# Design review: a minibinder for a Clostridium CheW-like protein

The surface covered by the binder on this target, a CheW-like domain-containing protein from Clostridium, consists mostly of strands, with a short helical stretch and a few loop residues.

Target sequence: MGMNEIKILVFKLGNEFYATDIMEVERILGYEEPTILPDSPNFLDGVINYENGVLPIINLLNKFKLKLENSLDKKIIVVKRDTGKFGISVDSVSEVLSIFDEEINNPESLSTLISKKYIKGLIKKNNSIIIMLDLEKILTVEEEESIFQG

The starting design is a minibinder of 67 residues: EYRVRFPSKRELPLARKVYEYLKKKIDNGSVSLEVELDGAEIILYGLEADRIELINYVIEAFRKEAQ

Predicted structure:
Amino acid sequence: MGMNEIKILVFKLGNEFYATDIMEVERILGYEEPTILPDSPNFLDGVINYENGVLPIINLLNKFKLKLENSLDKKIIVVKRDTGKFGISVDSVSEVLSIFDEEINNPESLSTLISKKYIKGLIKKNNSIIIMLDLEKILTVEEEESIFQG
Amino acid sequence: EYRVRFPSKRELPLARKVYEYLKKKIDNGSVSLEVELDGAEIILYGLEADRIELINYVIEAFRKEAQ
Repeated sequence: MGMNEIKILVFKLGNEFYATDIMEVERILGYEEPTILPDSPNFLDGVINYENGVLPIINLLNKFKLKLENSLDKKIIVVKRDTGKFGISVDSVSEVLSIFDEEINNPESLSTLISKKYIKGLIKKNNSIIIMLDLEKILTVEEEESIFQG
Repeated sequence: EYRVRFPSKRELPLARKVYEYLKKKIDNGSVSLEVELDGAEIILYGLEADRIELINYVIEAFRKEAQ
């Protein structure tokens, strides 16, 4: 049985490590304060200029109900999807790691805690736990329509 | 253009691995650039300054593996 090796981009939201498959990442930008839109959904921080248009910035901290941390090294990770691009603001970008798909664990005893579709599982690395995200599923169909319907 | 050099001949397999990974990423459509491999040198075309950070993270990951 062949092992499928992937590269993951490890980043922090609050005090916790998260990761996504780097194949979904288009770019890492220095942080830029988004322009707030009136009556925007709580998961949307706003927009920034990107290429010849605007890039919606998704607030994962609010979506995950995490505490905010002030950081001098904030970044925006640009994610490319078939329906459009969005950015996520993160407190820092740590590194890229190589892992095998088998290292992404979804233990049955924790299934209630990690049952969200956008969580692929947990990775144990160097006495730390990294939460592996599926950014294709981070927005529901309804949320996606509210942003990208033109 | 942007050039990434692997200064040791022993690093030619590393350069090839990085090249193949970047080409896969380009073919997947997640970045819009072109890549060539010339010996132990990777040549990137269409690279903007703000994409260098992502590329450097990728290269560093491969270098850690090659120890």

All structures and effects on binding described here are computed, not measured. Each candidate is built on the reference, meaning the best design up to that point, and is compared with it. Mutations are always in the binder.

## V31->K + D50->S

This candidate places a lysine in the binder's second strand and removes an acidic side chain from its second helix. The starting design cannot be placed reliably on the target, so the partners of V31 and D50 are unknown. In the presence of V31->K + D50->S, predicted binding appears essentially unaffected. The candidate's placement is also uncertain, and the two effects cannot be separated. The starting design remains the reference.

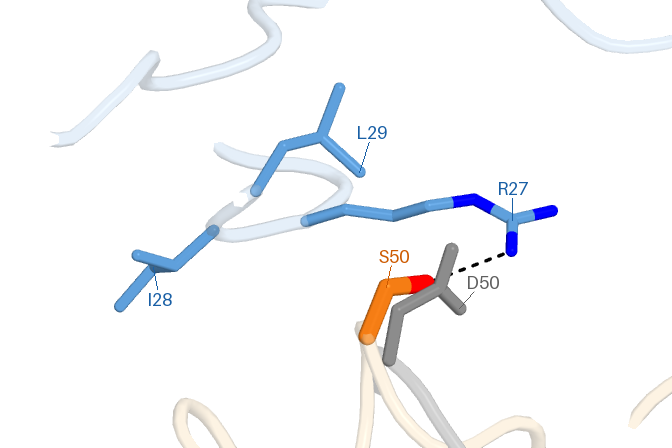
D50->S is shown near target R27, I28 and L29, with the old side chain in gray, the new one in orange and target residues in blue. These views use one predicted model apiece and draw its polar contacts as dashes; the text follows the consensus of the predictions, so the two can differ.

## L54->W

L54, in the second helix, has no assignable contacts in the starting design. After L54->W, the predicted affinity for the target is lower. No dependable complex emerges, so poor accommodation of the large indole is only a possible explanation. Leucine stays.

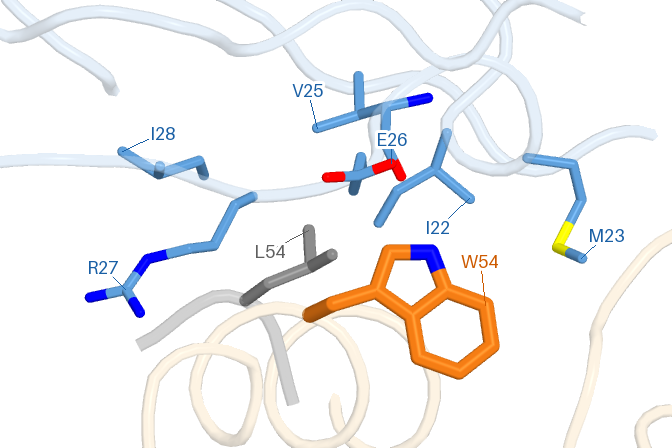
L54->W is shown with target I22, M23, V25, E26, R27 and I28.

## E65->D

This mutation shortens an acidic side chain near the end of the second helix, again with no known partners. For the E65->D variant, the computed result is parity with the reference. Keeping the charge may make the change easy to tolerate, but the binding mode is still unresolved. The mutation is not carried forward.

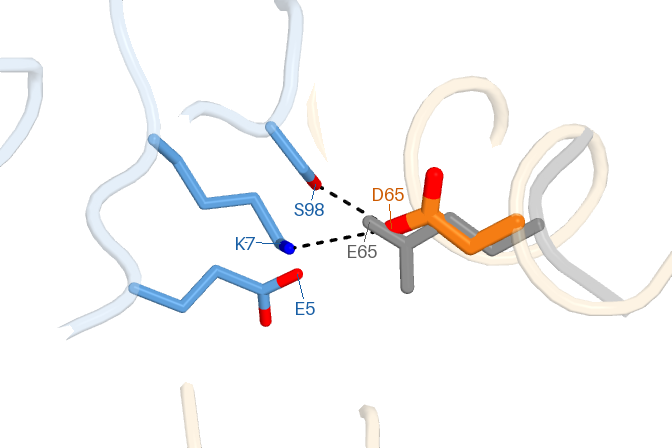
E65->D is shown with target E5, K7 and S98.

## E48->D + V58->I

Loop residue E48 loses one carbon, and V58 in the second helix gains one. Neither has reliable contacts in the reference. In the presence of E48->D + V58->I, modelled binding appears enhanced.

The binder now takes a well-defined position, in which D48 forms a salt bridge with target R27 and I58 rests against target I22. The shorter acid may present its charge more favorably, and isoleucine may fill a nonpolar space more fully than valine. Neither mutation is tested alone, so the credit belongs to the pair. This candidate becomes the reference.

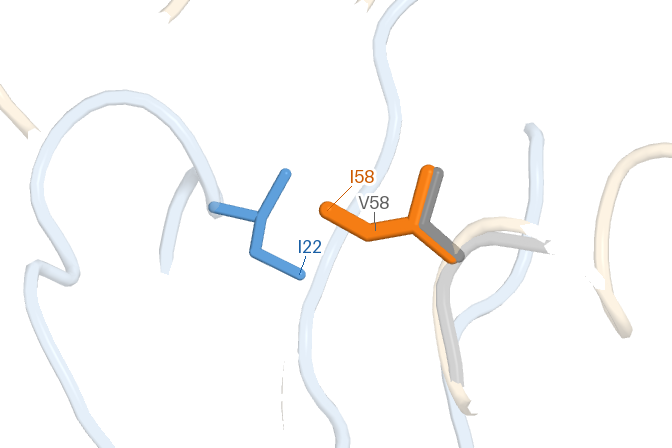
V58->I is shown beside target I22.

## Y57->E

Y57, in the second helix, lies across target I28, V93, E95 and V96 and makes a hydrogen bond to the backbone of V93. After Y57->E, the affinity is predicted to be lower. The binder no longer has a trustworthy placement. Glutamate probably cannot replace the broad ring over these mostly nonpolar residues, and it would bring a negative charge close to target E95. Tyrosine is retained.

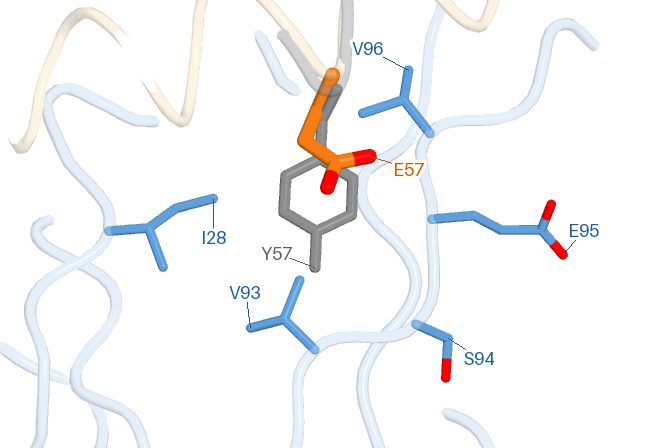
Y57->E is shown with target I28, V93, S94, E95 and V96.

## L54->Y

In the current reference, L54 reaches from the second helix to target I22, V25 and I28. When binding is computed for the L54->Y variant, the result is about level with the reference.

The tyrosine makes hydrogen bonds to the backbone of target I22 and V25 and lies along target V25, E26, R27 and I28. Elsewhere, binder V31 loses contact with target E26, and binder D50 with target R27. These gains and losses may cancel. The position seems able to accept a ring, although the larger tryptophan fares worse in the starting design. The reference keeps L54.

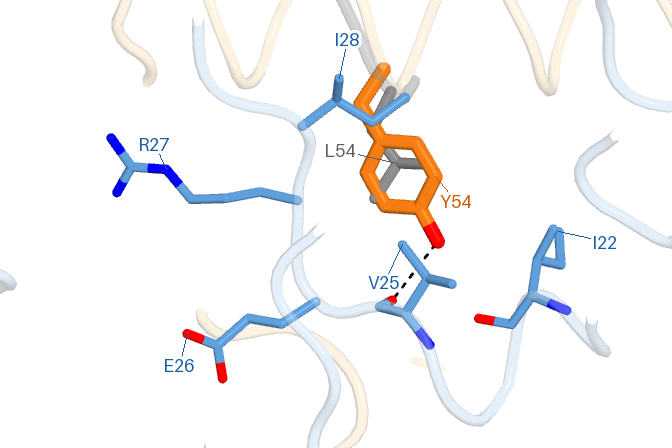
L54->Y is shown with target I22, V25, E26, R27 and I28.

## Y21->F

Y21, in the first helix, sits against target K7, I22 and M23, and the mutation removes only its hydroxyl. With Y21->F present, predicted binding appears enhanced.

F21 keeps the same partners, while binder N28 gains a contact with target M23 and binder E53 with target I28. A plausible reading is that the ring supplies the useful packing, whereas the hydroxyl is costly to bury beside nonpolar side chains. Removing it may also let the binder settle closer. Y21->F joins the reference.

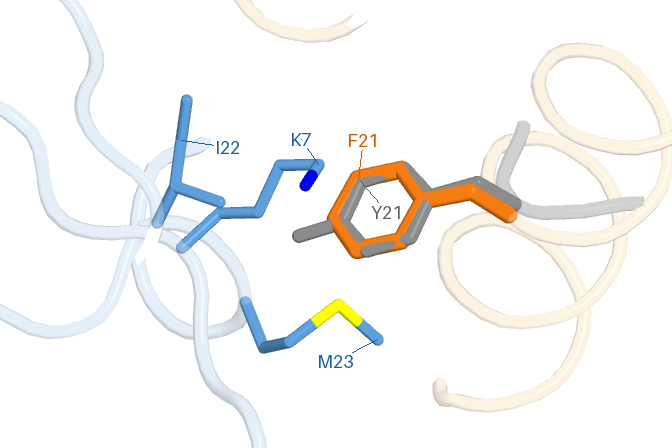
Y21->F is shown with target K7, I22 and M23.

## D38->N

D38 lies in a binder loop and makes no persistent contact with the target. After D38->N, the expected affinity is about the same. The asparagine does not engage the target either, which probably explains why removing this charge matters little. The reference is unchanged.

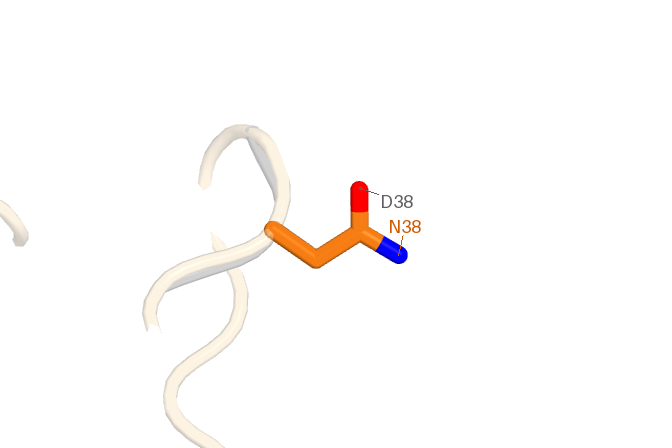
D38->N is shown with no target residue near enough to draw.

## I58->E

I58 provides a nonpolar contact between the second helix and target I22. For the I58->E variant, the predicted result is a loss in binding relative to the reference. E58 still touches target I22, but binder K25 loses its hydrogen bond to that residue's backbone. A carboxylate likely pays a price for shedding water here, so a retained contact need not be a favorable one. Isoleucine stays.

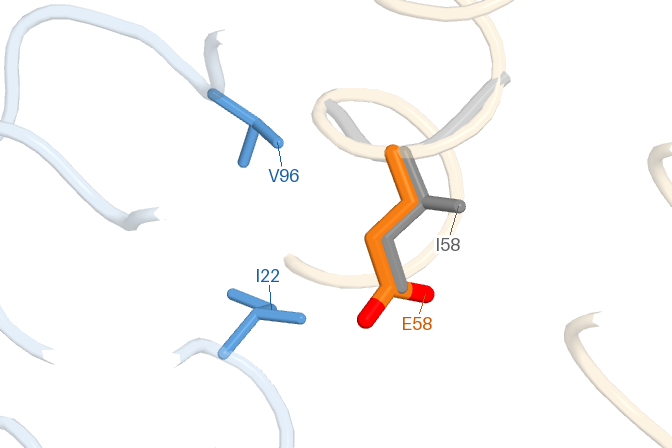
I58->E is shown with target I22 and V96.

## S30->T

Binder loop residue S30 makes a hydrogen bond to the backbone of target M23. In the presence of S30->T, modelled binding appears largely unaffected. Threonine preserves the bond and adds contacts with target E24, V25 and E26. The extra contact brings no evident benefit, and the mutation is set aside.

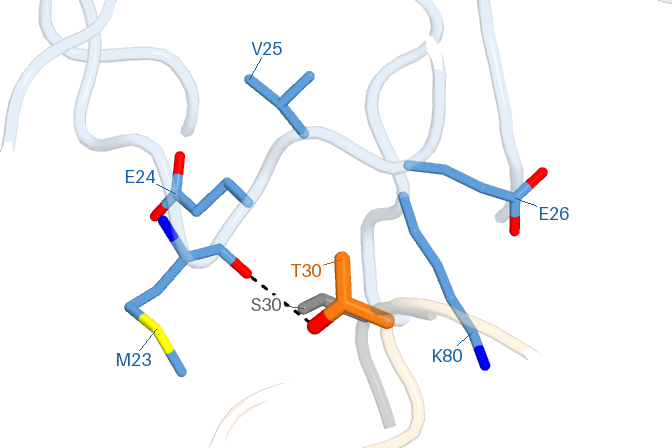
S30->T is shown with target M23, E24, V25, E26 and K80.

## F21->E

This candidate puts an acid in place of the first-helix ring that meets target K7, I22 and M23. After F21->E, the computed affinity is far lower. The complex can no longer be modelled with confidence. Although glutamate could in principle pair with target K7, losing the nonpolar cover over target I22 and M23 probably matters much more. F21 is kept.

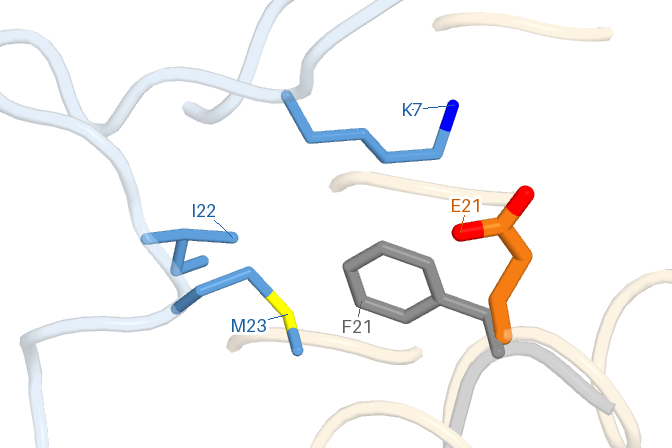
F21->E is shown with target K7, I22 and M23, with the variant overlaid on the earlier design's pose.

## D50->W

D50, early in the second helix, touches target R27 and L29. Binding computed for the D50->W variant shows a loss relative to the reference. Tryptophan meets the same residues, so the contacts alone do not explain the result. Its bulk may be awkward here, perhaps compounded by the loss of a negative charge beside target R27. Aspartate remains.

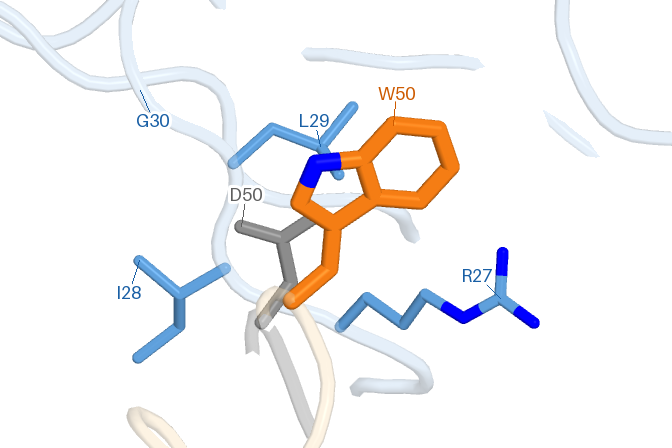
D50->W is shown with target R27, I28, L29 and G30.

## A61->W

The methyl group of A61, in the second helix, rests on target V96. In the presence of A61->W, predicted binding appears greatly diminished. The candidate has no reliable bound arrangement. The helix probably passes too close to the target strand to leave room for an indole, and the mutation is dropped.

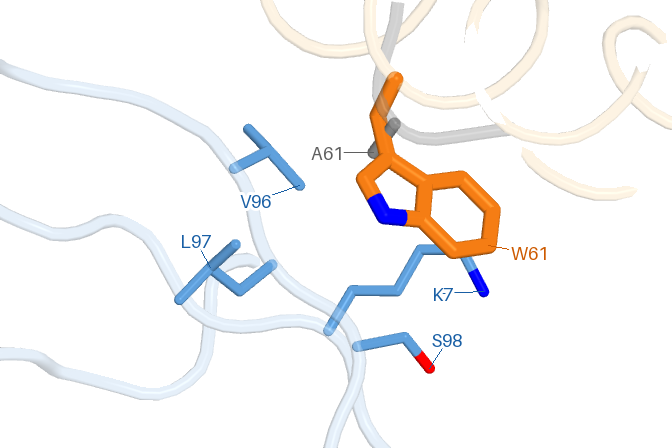
A61->W is shown with target K7, V96, L97 and S98.

## A61->L

The same alanine facing target V96 now becomes a medium-sized aliphatic residue. After A61->L, the predicted affinity is far lower. Again the binder cannot be positioned with confidence. Leucine is chemically well matched to valine, so the two substitutions together suggest that size is the constraint. The reference keeps A61.

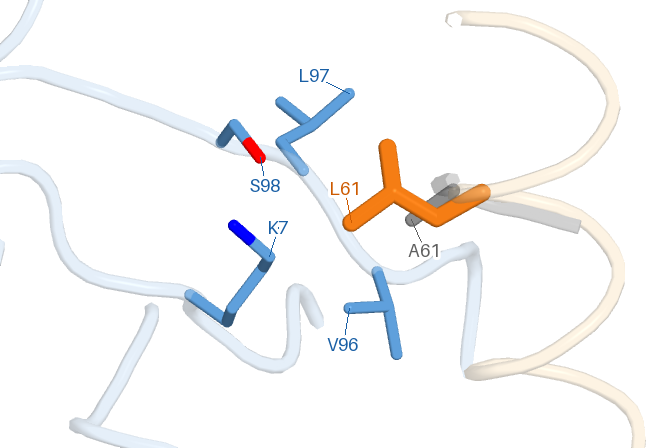
A61->L is shown with target K7, V96, L97 and S98.

## N28->P

N28 lies in the loop after the binder's first helix and touches target M23. For the N28->P variant, the result is a large gain in predicted binding over the reference.

P28 has no lasting contact with the target. Also lost are the hydrogen bond from the backbone of binder G29 to target K80, the one from binder S30 to the backbone of target M23, and the salt bridge between binder R51 and target E51. The contacts therefore do not explain the gain. Proline restricts the backbone and may hold the loop in a shape that suits the rest of the interface, but this is conjecture. The candidate becomes the reference.

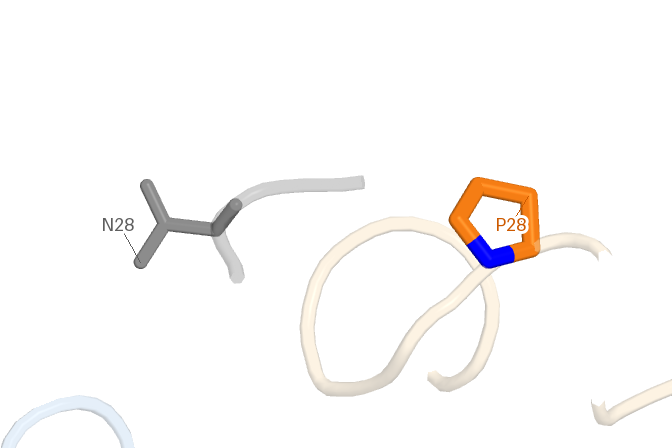
N28->P is shown with the old binder overlaid on the new pose and no target residue near enough to draw.

## I58->Y

I58, the second-helix residue against target I22, is exchanged for an aromatic side chain. In the presence of I58->Y, modelled binding appears sharply diminished. No dependable placement remains from which to read new contacts. Tyrosine is probably too long and rigid for the space that isoleucine fills, and the reference stands.

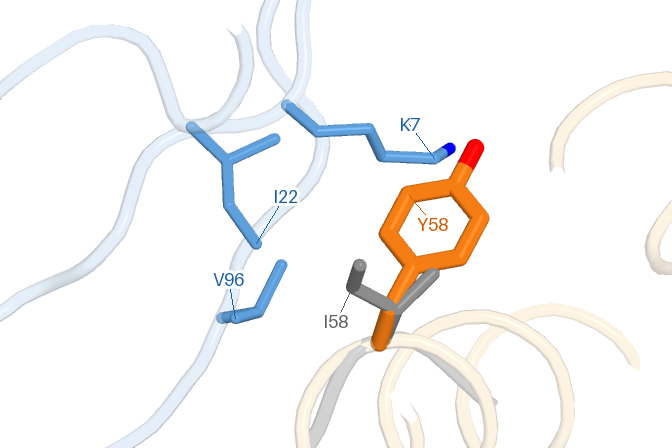
I58->Y is shown with target K7, I22 and V96.

## Y21->F + N28->P + E48->D + V58->I

The best design in the series carries these four mutations and is predicted to bind far better than the starting design.

Final sequence: EYRVRFPSKRELPLARKVYEFLKKKIDPGSVSLEVELDGAEIILYGLDADRIELINYIIEAFRKEAQ

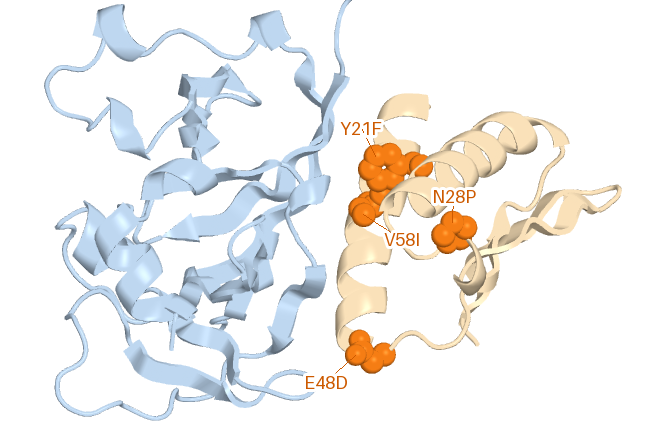
The whole final complex is shown with the target in pale blue, the binder in pale orange and the side chains that differ from the start as orange spheres.

## What this target wants from a binder

The predictions favor a closely fitted nonpolar center carried by the binder's two helices. In the confidently modelled final complex, binder F21 covers target K7, I22 and M23, and a ring without a hydroxyl does best of those tried there. Binder L54 meets target I22, V25 and I28, with tyrosine an equivalent alternative. Position 57 favors its aromatic ring over target I28, V93, E95 and V96. Position 58 favors a compact aliphatic side chain against target I22, and position 61 a very small one opposite target V96.

Polar contacts surround this center. Binder D48, E53, K64 and E65 form salt bridges with target R27, K75, E95 and K7, respectively, and binder K25 makes hydrogen bonds to the backbone of target I22 and V25. No candidate establishes their individual worth. The predictions also strongly favor proline at binder position 28, although it makes no steady contact.

In the binder, the predictions argue against glutamate at 21, 57 or 58, tryptophan at 50 or 54, tyrosine at 58, and bulky residues at 61. Extra contacts, as with S30->T, are not enough to improve predicted binding. What the predictions favor is nonpolar side chains sized to the available space, with charged groups kept around the edge.